# Reading a minibinder interface on a nucleotidyltransferase domain

The target is a polymerase beta nucleotidyltransferase domain-containing protein from Bacteroidota. Its binding site combines a helix bearing greasy and charged side chains with a neighbouring strand and loop.

Target sequence: MQNEINNKIIDYLIQYNPTRIGLFGSYARNEDKPGSDIDILVDFSDKITLFDLGGIKYDLSEILKRPVDIVSERGLNTRLRDSILKDLKVIF

Starting minibinder, 86 residues: SLEDYLKAKSKIVDENIEEVKKLIPELARKLAGKGEAGAKTVRFFQSILDVVISYTKNNPIKDILEESESLLEAMIPAQEALIAAN

Folding the sequences together gives this model.
Amino acid sequence: MQNEINNKIIDYLIQYNPTRIGLFGSYARNEDKPGSDIDILVDFSDKITLFDLGGIKYDLSEILKRPVDIVSERGLNTRLRDSILKDLKVIF
Amino acid sequence: SLEDYLKAKSKIVDENIEEVKKLIPELARKLAGKGEAGAKTVRFFQSILDVVISYTKNNPIKDILEESESLLEAMIPAQEALIAAN
């Protein structure tokens, strides 16, 4: 169920004091296939390094038993930003 | 010129990415037979590499250069894990 997965994502990410958590891509549109990546955007109140993001990706992939792609809003460029934000399903 | 500077720095970022790509299979070989702890270590560093590659793919070169130190910092623990595995 998406609610169970969404709750696990929120419960894990709370420790990083996020200001927004959103889903995008095929999972957010309910068009994903088994084993598809879960695409997550997180806005952080504090600066997060790429090393930190990699650790978060690892932890969430282990928790969810599915591949996870994670981006911060700071890591978005103009070409992708509008597309991702248009499809964004905010869960936090 | 700024364009020449950015091209030179972009080449350095690409070379660092290629070096980290080489570290992952080497770490996997050295940690083969170390059980789940070894497999987790490999997956952890692969996750960091995946984030770096995604960032460089999706962002302008100026922003990529500001984050290049995070990639180098990730290499140190991987190198230390290789040394400990020997």

All structures and outcomes here come from computation, not experiment. Each trial makes swaps in the binder and is compared with the parent sequence, the best design up to that point.

## Along the binder's second helix

What happens with A8S in the first helix and K40S in the second? The variant ranks far worse. Binder Ala8 has no lasting target contact, and Lys40 only grazes target Tyr58 and Glu62, so the contacts do not explain the drop.

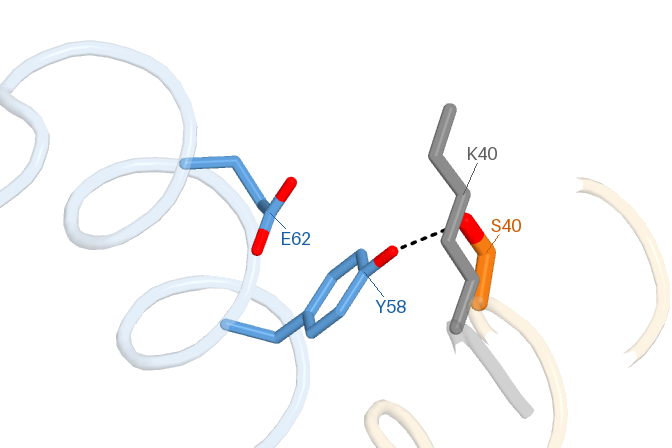
K40S beside target Tyr58 and Glu62, with the old side chain gray, the new one orange and target residues blue. Throughout, dashed lines are the polar contacts of just the one model drawn; a bond that most other predictions lack is treated as absent in the text.

How do the larger side chains of S47F and S70Q fare? This design is expected to be a much weaker binder. Binder Ser47 lies against target Lys57 and Tyr58, and Ser70, in the third helix, against target Leu50. Either replacement may crowd its neighbours, though the variant has no reliable placement to inspect.

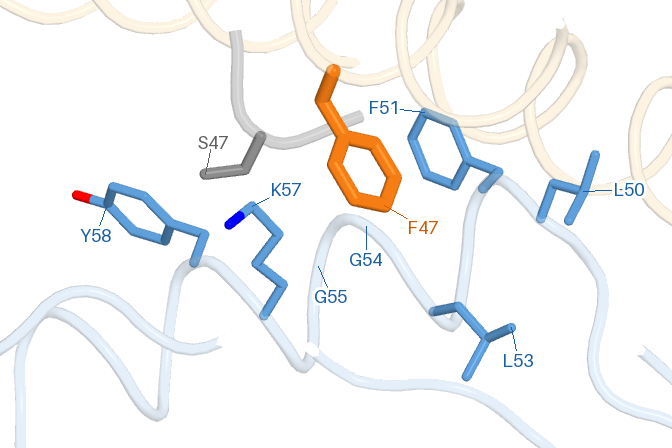
S47F overlaid on the parent's pose, near target Gly54, Lys57 and Tyr58.

What about a pair of tyrosines, D50Y and N58Y? They rank far worse. In the parent sequence, Asp50 touches target Lys57, while Asn58 meets target Leu80 and makes a backbone hydrogen bond with target Asn77. Removing an acid beside a lysine could hurt, as could the added bulk.

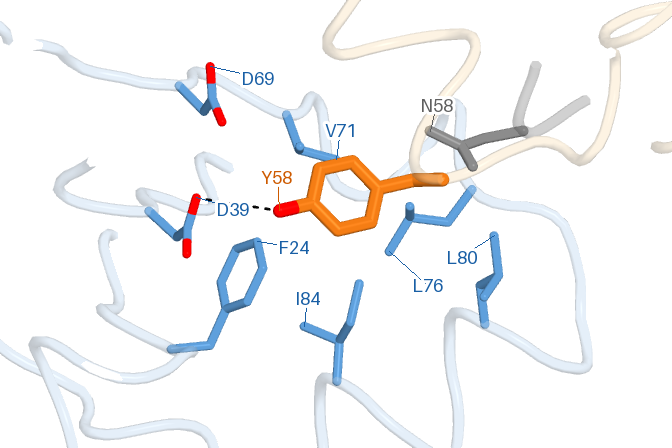
N58Y with target Val71, Leu76 and Leu80.

## Charged and polar contacts

Can aromatic rings stand in for charges, as in R43Y and E67W? A much weaker binder is expected. Binder Arg43 forms a salt bridge with target Glu62, and Glu67 forms one with target Arg74. Neutral rings can preserve neither pairing, which plausibly accounts for the loss.

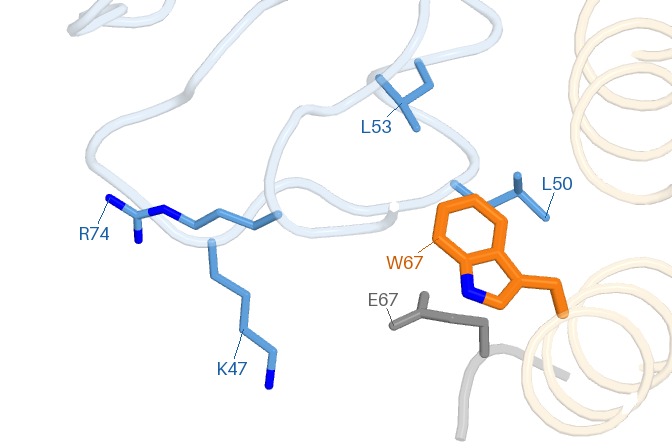
E67W near target Leu50 and Arg74.

How much do the subtler swaps Y55F and N59D matter? The ranking is far worse. Binder Tyr55 rests on target Leu50 and Gly75, and Asn59, in a loop, hydrogen-bonds to that glycine's backbone. The shapes hardly change, so the missing hydroxyl or the exchange of amide for acid may be responsible.

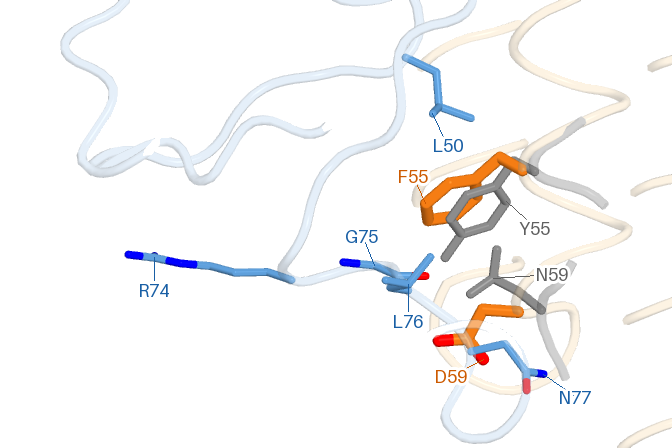
Y55F and N59D with target Leu50, Arg74 and Gly75.

Where does V51I with E67R lead? It gives a far worse ranking. Binder Val51 fits against target Leu53, Gly54 and Lys57, where a larger side chain may lack room. Arginine at binder position 67 would also face target Arg74 with a like charge.

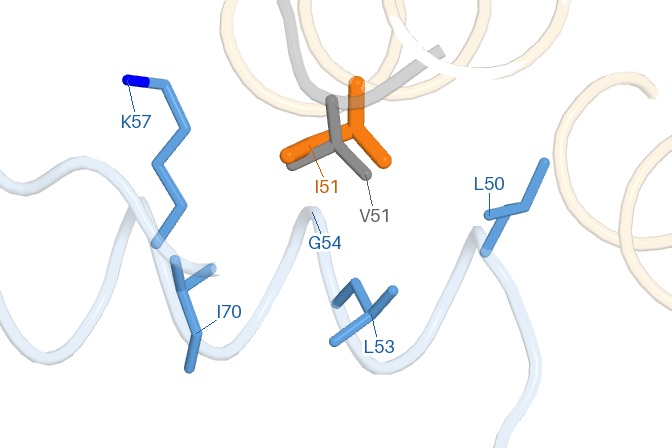
V51I beside target Leu53, Gly54 and Lys57.

What if R43A shortens one side chain while A74V enlarges another? The result is expected to be a much weaker binder. Alanine cannot reproduce binder Arg43's salt bridge or its reach along target Tyr58. Binder Ala74 touches target Phe51, and valine may fit there less easily.

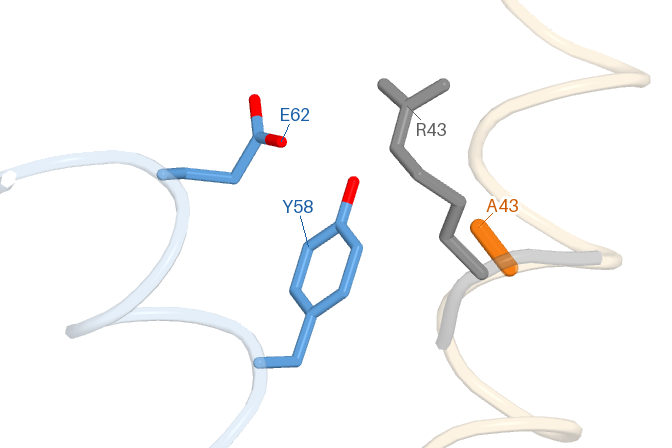
R43A with target Tyr58 and Glu62.

## Around the hydrophobic patch

How does the design respond to F44P and S70E? It ranks far worse. Binder Phe44 nestles against target Phe51 and Tyr58. Proline removes that ring and tends to disrupt helices, while the new glutamate would bring charge near greasy target Leu50.

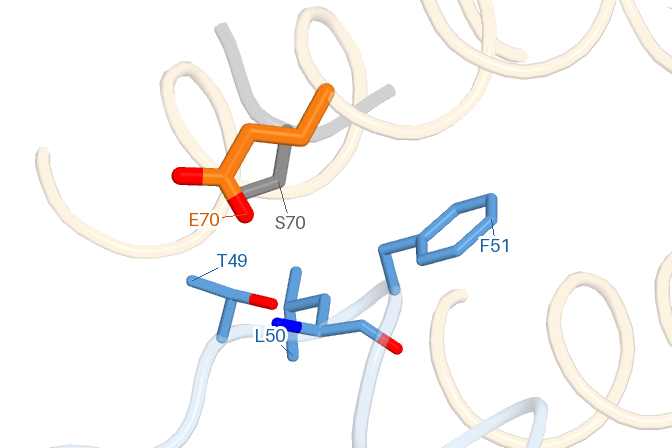
S70E overlaid on the parent's pose, near target Thr49, Leu50 and Phe51.

And F44R together with S54L? This pair ranks worse, though by less than the earlier variants. Arginine is probably an imperfect substitute for binder Phe44 among the target's aromatic rings. Binder Ser54 has no consistent contact to lose, and the model cannot place the variant with confidence.

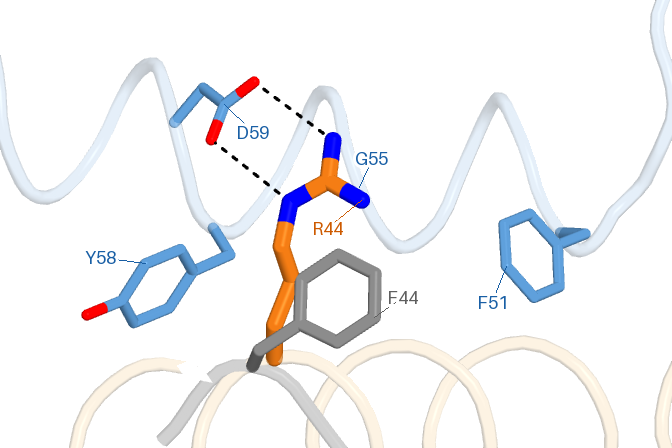
F44R beside target Phe51 and Tyr58.

What comes of V52E and N59V? The design is expected to be a much weaker binder. Binder Val52 touches target Leu50, an unpromising neighbour for an acid. Valine at binder position 59 also lacks the amide with which asparagine can hydrogen-bond to the target's loop.

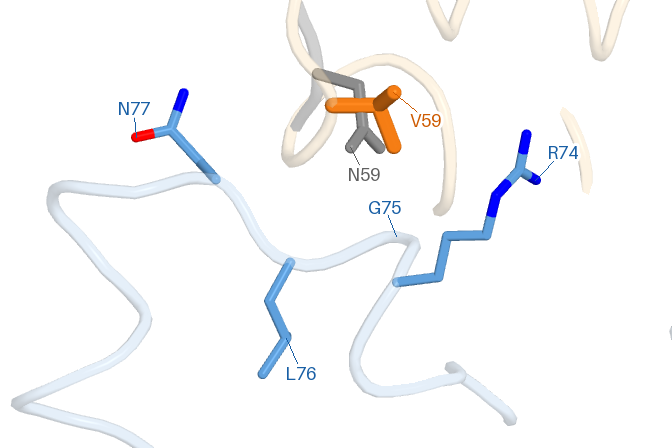
N59V near target Arg74, Gly75, Leu76 and Asn77.

Does it matter where a tyrosine sits, as R43Y adds one and Y55A removes another? The combination ranks far worse. It gives up the salt bridge to target Glu62 along with the ring covering target Leu50 and Gly75. Either loss could be enough.

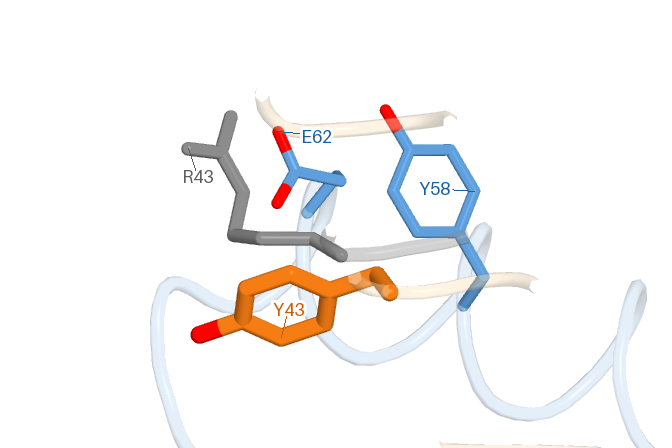
R43Y overlaid on the parent's pose, with target Tyr58 and Glu62.

What do V52I and S70G do? They leave the design ranking far worse, and the starting design remains the parent sequence. Both original binder residues touch target Leu50. Isoleucine may disturb that fit, or glycine may loosen the third helix.

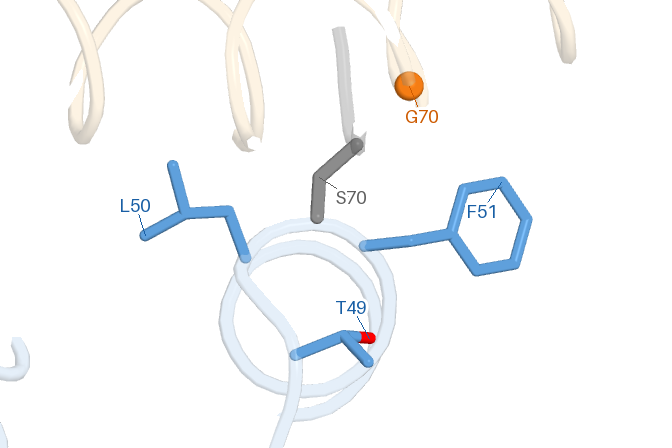
S70G overlaid on the parent's pose, near target Thr49, Leu50 and Phe51.

## Facing the target's Lys57 and Tyr58

How do K40L and S47D compare with the parent sequence? This design is expected to be a much stronger binder, and it becomes the new parent sequence. Binder Leu40 merely brushes target Tyr58 and Glu62, as lysine did. Asp47 keeps serine's contacts with target Lys57 and Tyr58 and adds a salt bridge to the lysine. That is the likeliest source of the gain, although neither swap is tested alone.

The interface also shifts. Binder Tyr55 gains contact with target Leu53 and a hydrogen bond to the backbone of target Ser72. Binder Val51 trades target Lys57 for Leu50, Val52 leaves that leucine, and Asn59 loses its bond to target Gly75.

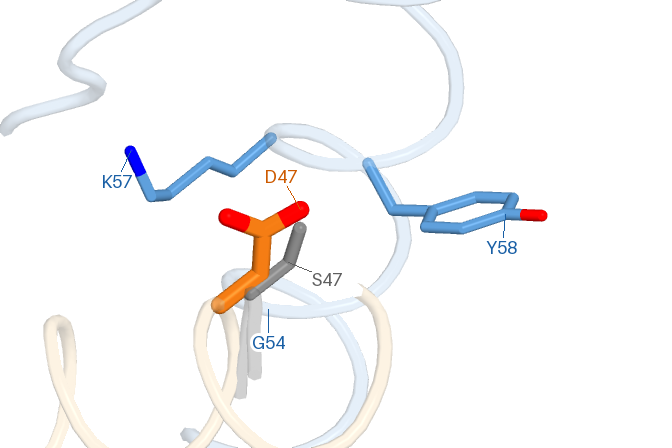
S47D with target Gly54, Lys57 and Tyr58.

What follows from G33S in the first helix and L40S in the second? The variant ranks better and takes over as the parent sequence. Binder position 33 stays clear of the target, while Ser40 hydrogen-bonds to target Tyr58, as leucine's side chain cannot. That bond may help, and so may replacing a helical glycine. Serine at position 40 also appeared in the first trial, so its effect seems to depend on the accompanying residues.

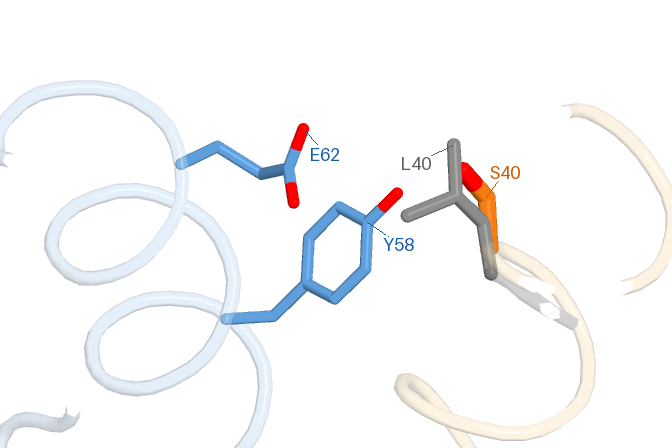
L40S beside target Tyr58 and Glu62.

What happens when D47S restores serine alongside Y55F? A much weaker binder is expected. Serine cannot keep the salt bridge to target Lys57. In the current parent sequence, Tyr55 hydrogen-bonds to both the backbone and side chain of target Ser72, and phenylalanine has no hydroxyl to offer.

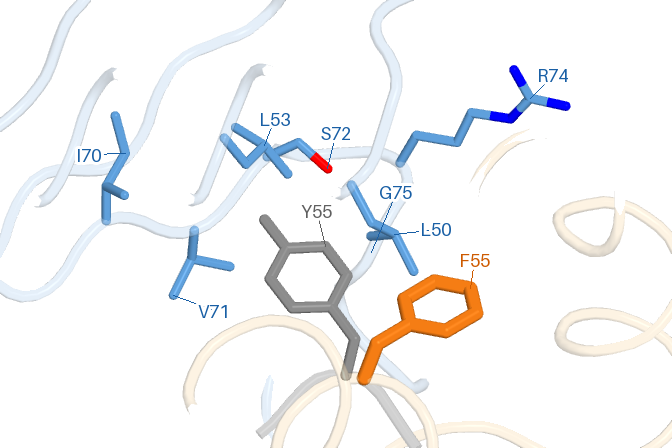
Y55F with target Leu50, Leu53, Ser72 and Arg74.

How does the second helix take R43Y and D47W? The variant ranks far worse. These swaps remove the charges paired with target Glu62 and Lys57. As with phenylalanine earlier, a large ring at binder position 47 may also be hard to accommodate.

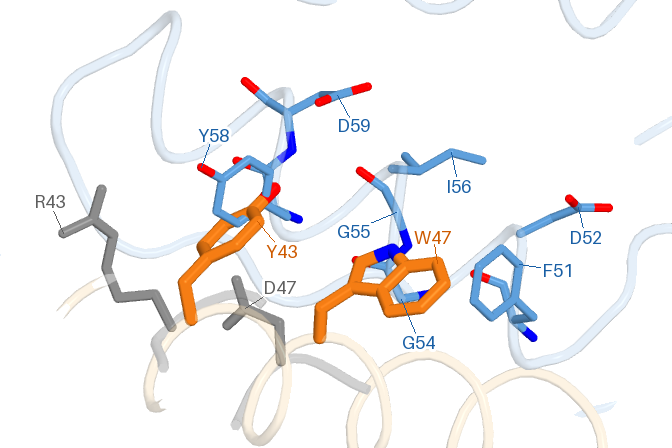
R43Y and D47W overlaid on the parent's pose, near target Gly54 and Tyr58.

## Beside the target's strand and loop

What is the effect of S54L with the loop swap I61V? The design is expected to be a much weaker binder. Binder Leu54 lightly touches target Ile70 and Val71, whereas position 61 has no lasting target contact before or after. Binder Tyr55 loses its bond to the target's Ser72 side chain and its contact with Arg74, and Asn59 switches backbone partners from target Arg74 to Gly75. A new salt bridge between binder Asp50 and target Lys57 apparently fails to compensate.

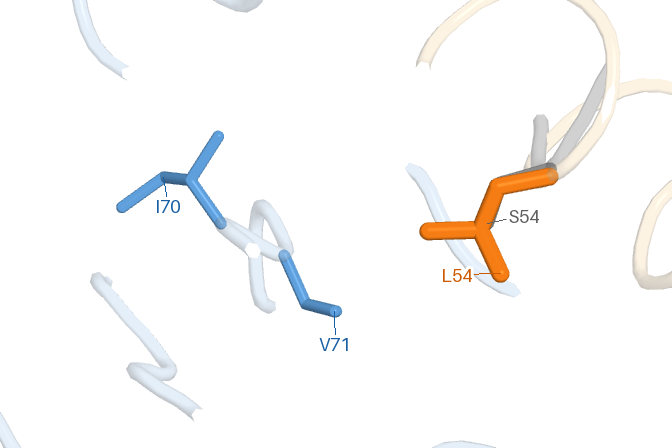
S54L next to target Ile70 and Val71.

And if S54L is paired with Y55F? The outcome is a far worse ranking, with no dependable binding pose. Binder Ser54 makes no steady contact, but leucine may unsettle the neighbouring ring, which also loses its means of hydrogen-bonding to target Ser72.

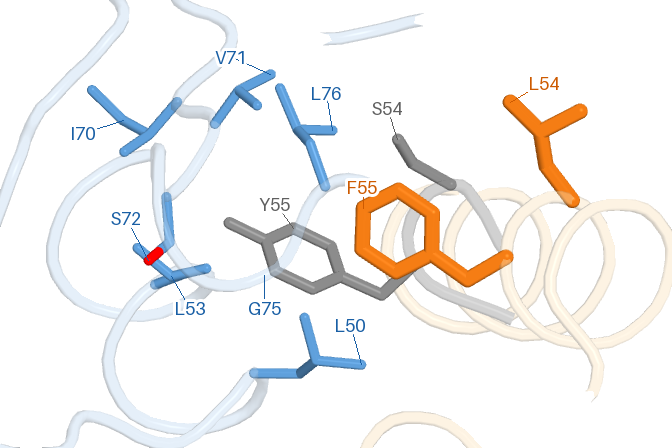
S54L and Y55F with target Leu53, Ile70, Val71 and Ser72.

## What this target wants

The best design comes from the fourteenth trial and differs from the start by G33S, K40S and S47D. It ranks far better than the start, and its interface is predicted with confidence.

Its sequence: SLEDYLKAKSKIVDENIEEVKKLIPELARKLASKGEAGASTVRFFQDILDVVISYTKNNPIKDILEESESLLEAMIPAQEALIAAN

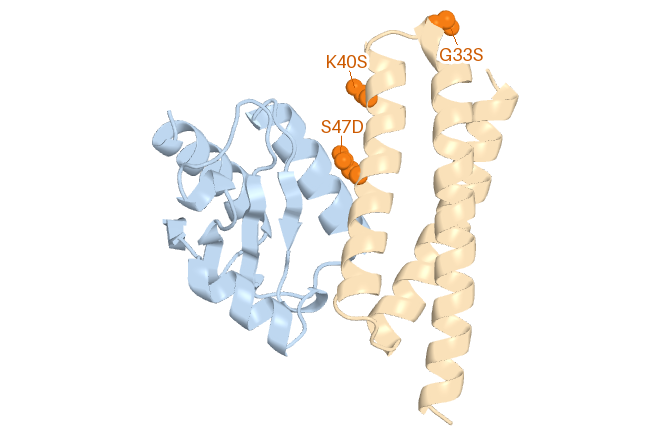
The final complex, with the target pale blue, the binder pale orange and side chains that differ from the start as orange spheres.

The predictions favor a hydrophobic centre, with binder Phe44, Ile48, Val51 and Leu71 covering target Leu50, Phe51, Leu53, Gly54 and Tyr58. Around it they favor complementary charges: binder Arg43 for target Glu62, Asp47 for target Lys57, and Glu67 for target Arg74.

They also favor well-placed polar groups. Binder Tyr55 supplies a ring for the target's leucines and a hydroxyl for its Ser72, Ser40 bonds to target Tyr58, and Asn58 and Asn59 engage the target's loop.

Designs rank worse when they lose those charges or the Tyr55 hydroxyl, replace Phe44, or put bulky residues at binder positions 47 or 54. Because every trial pairs swaps, these preferences are inferences rather than isolated effects.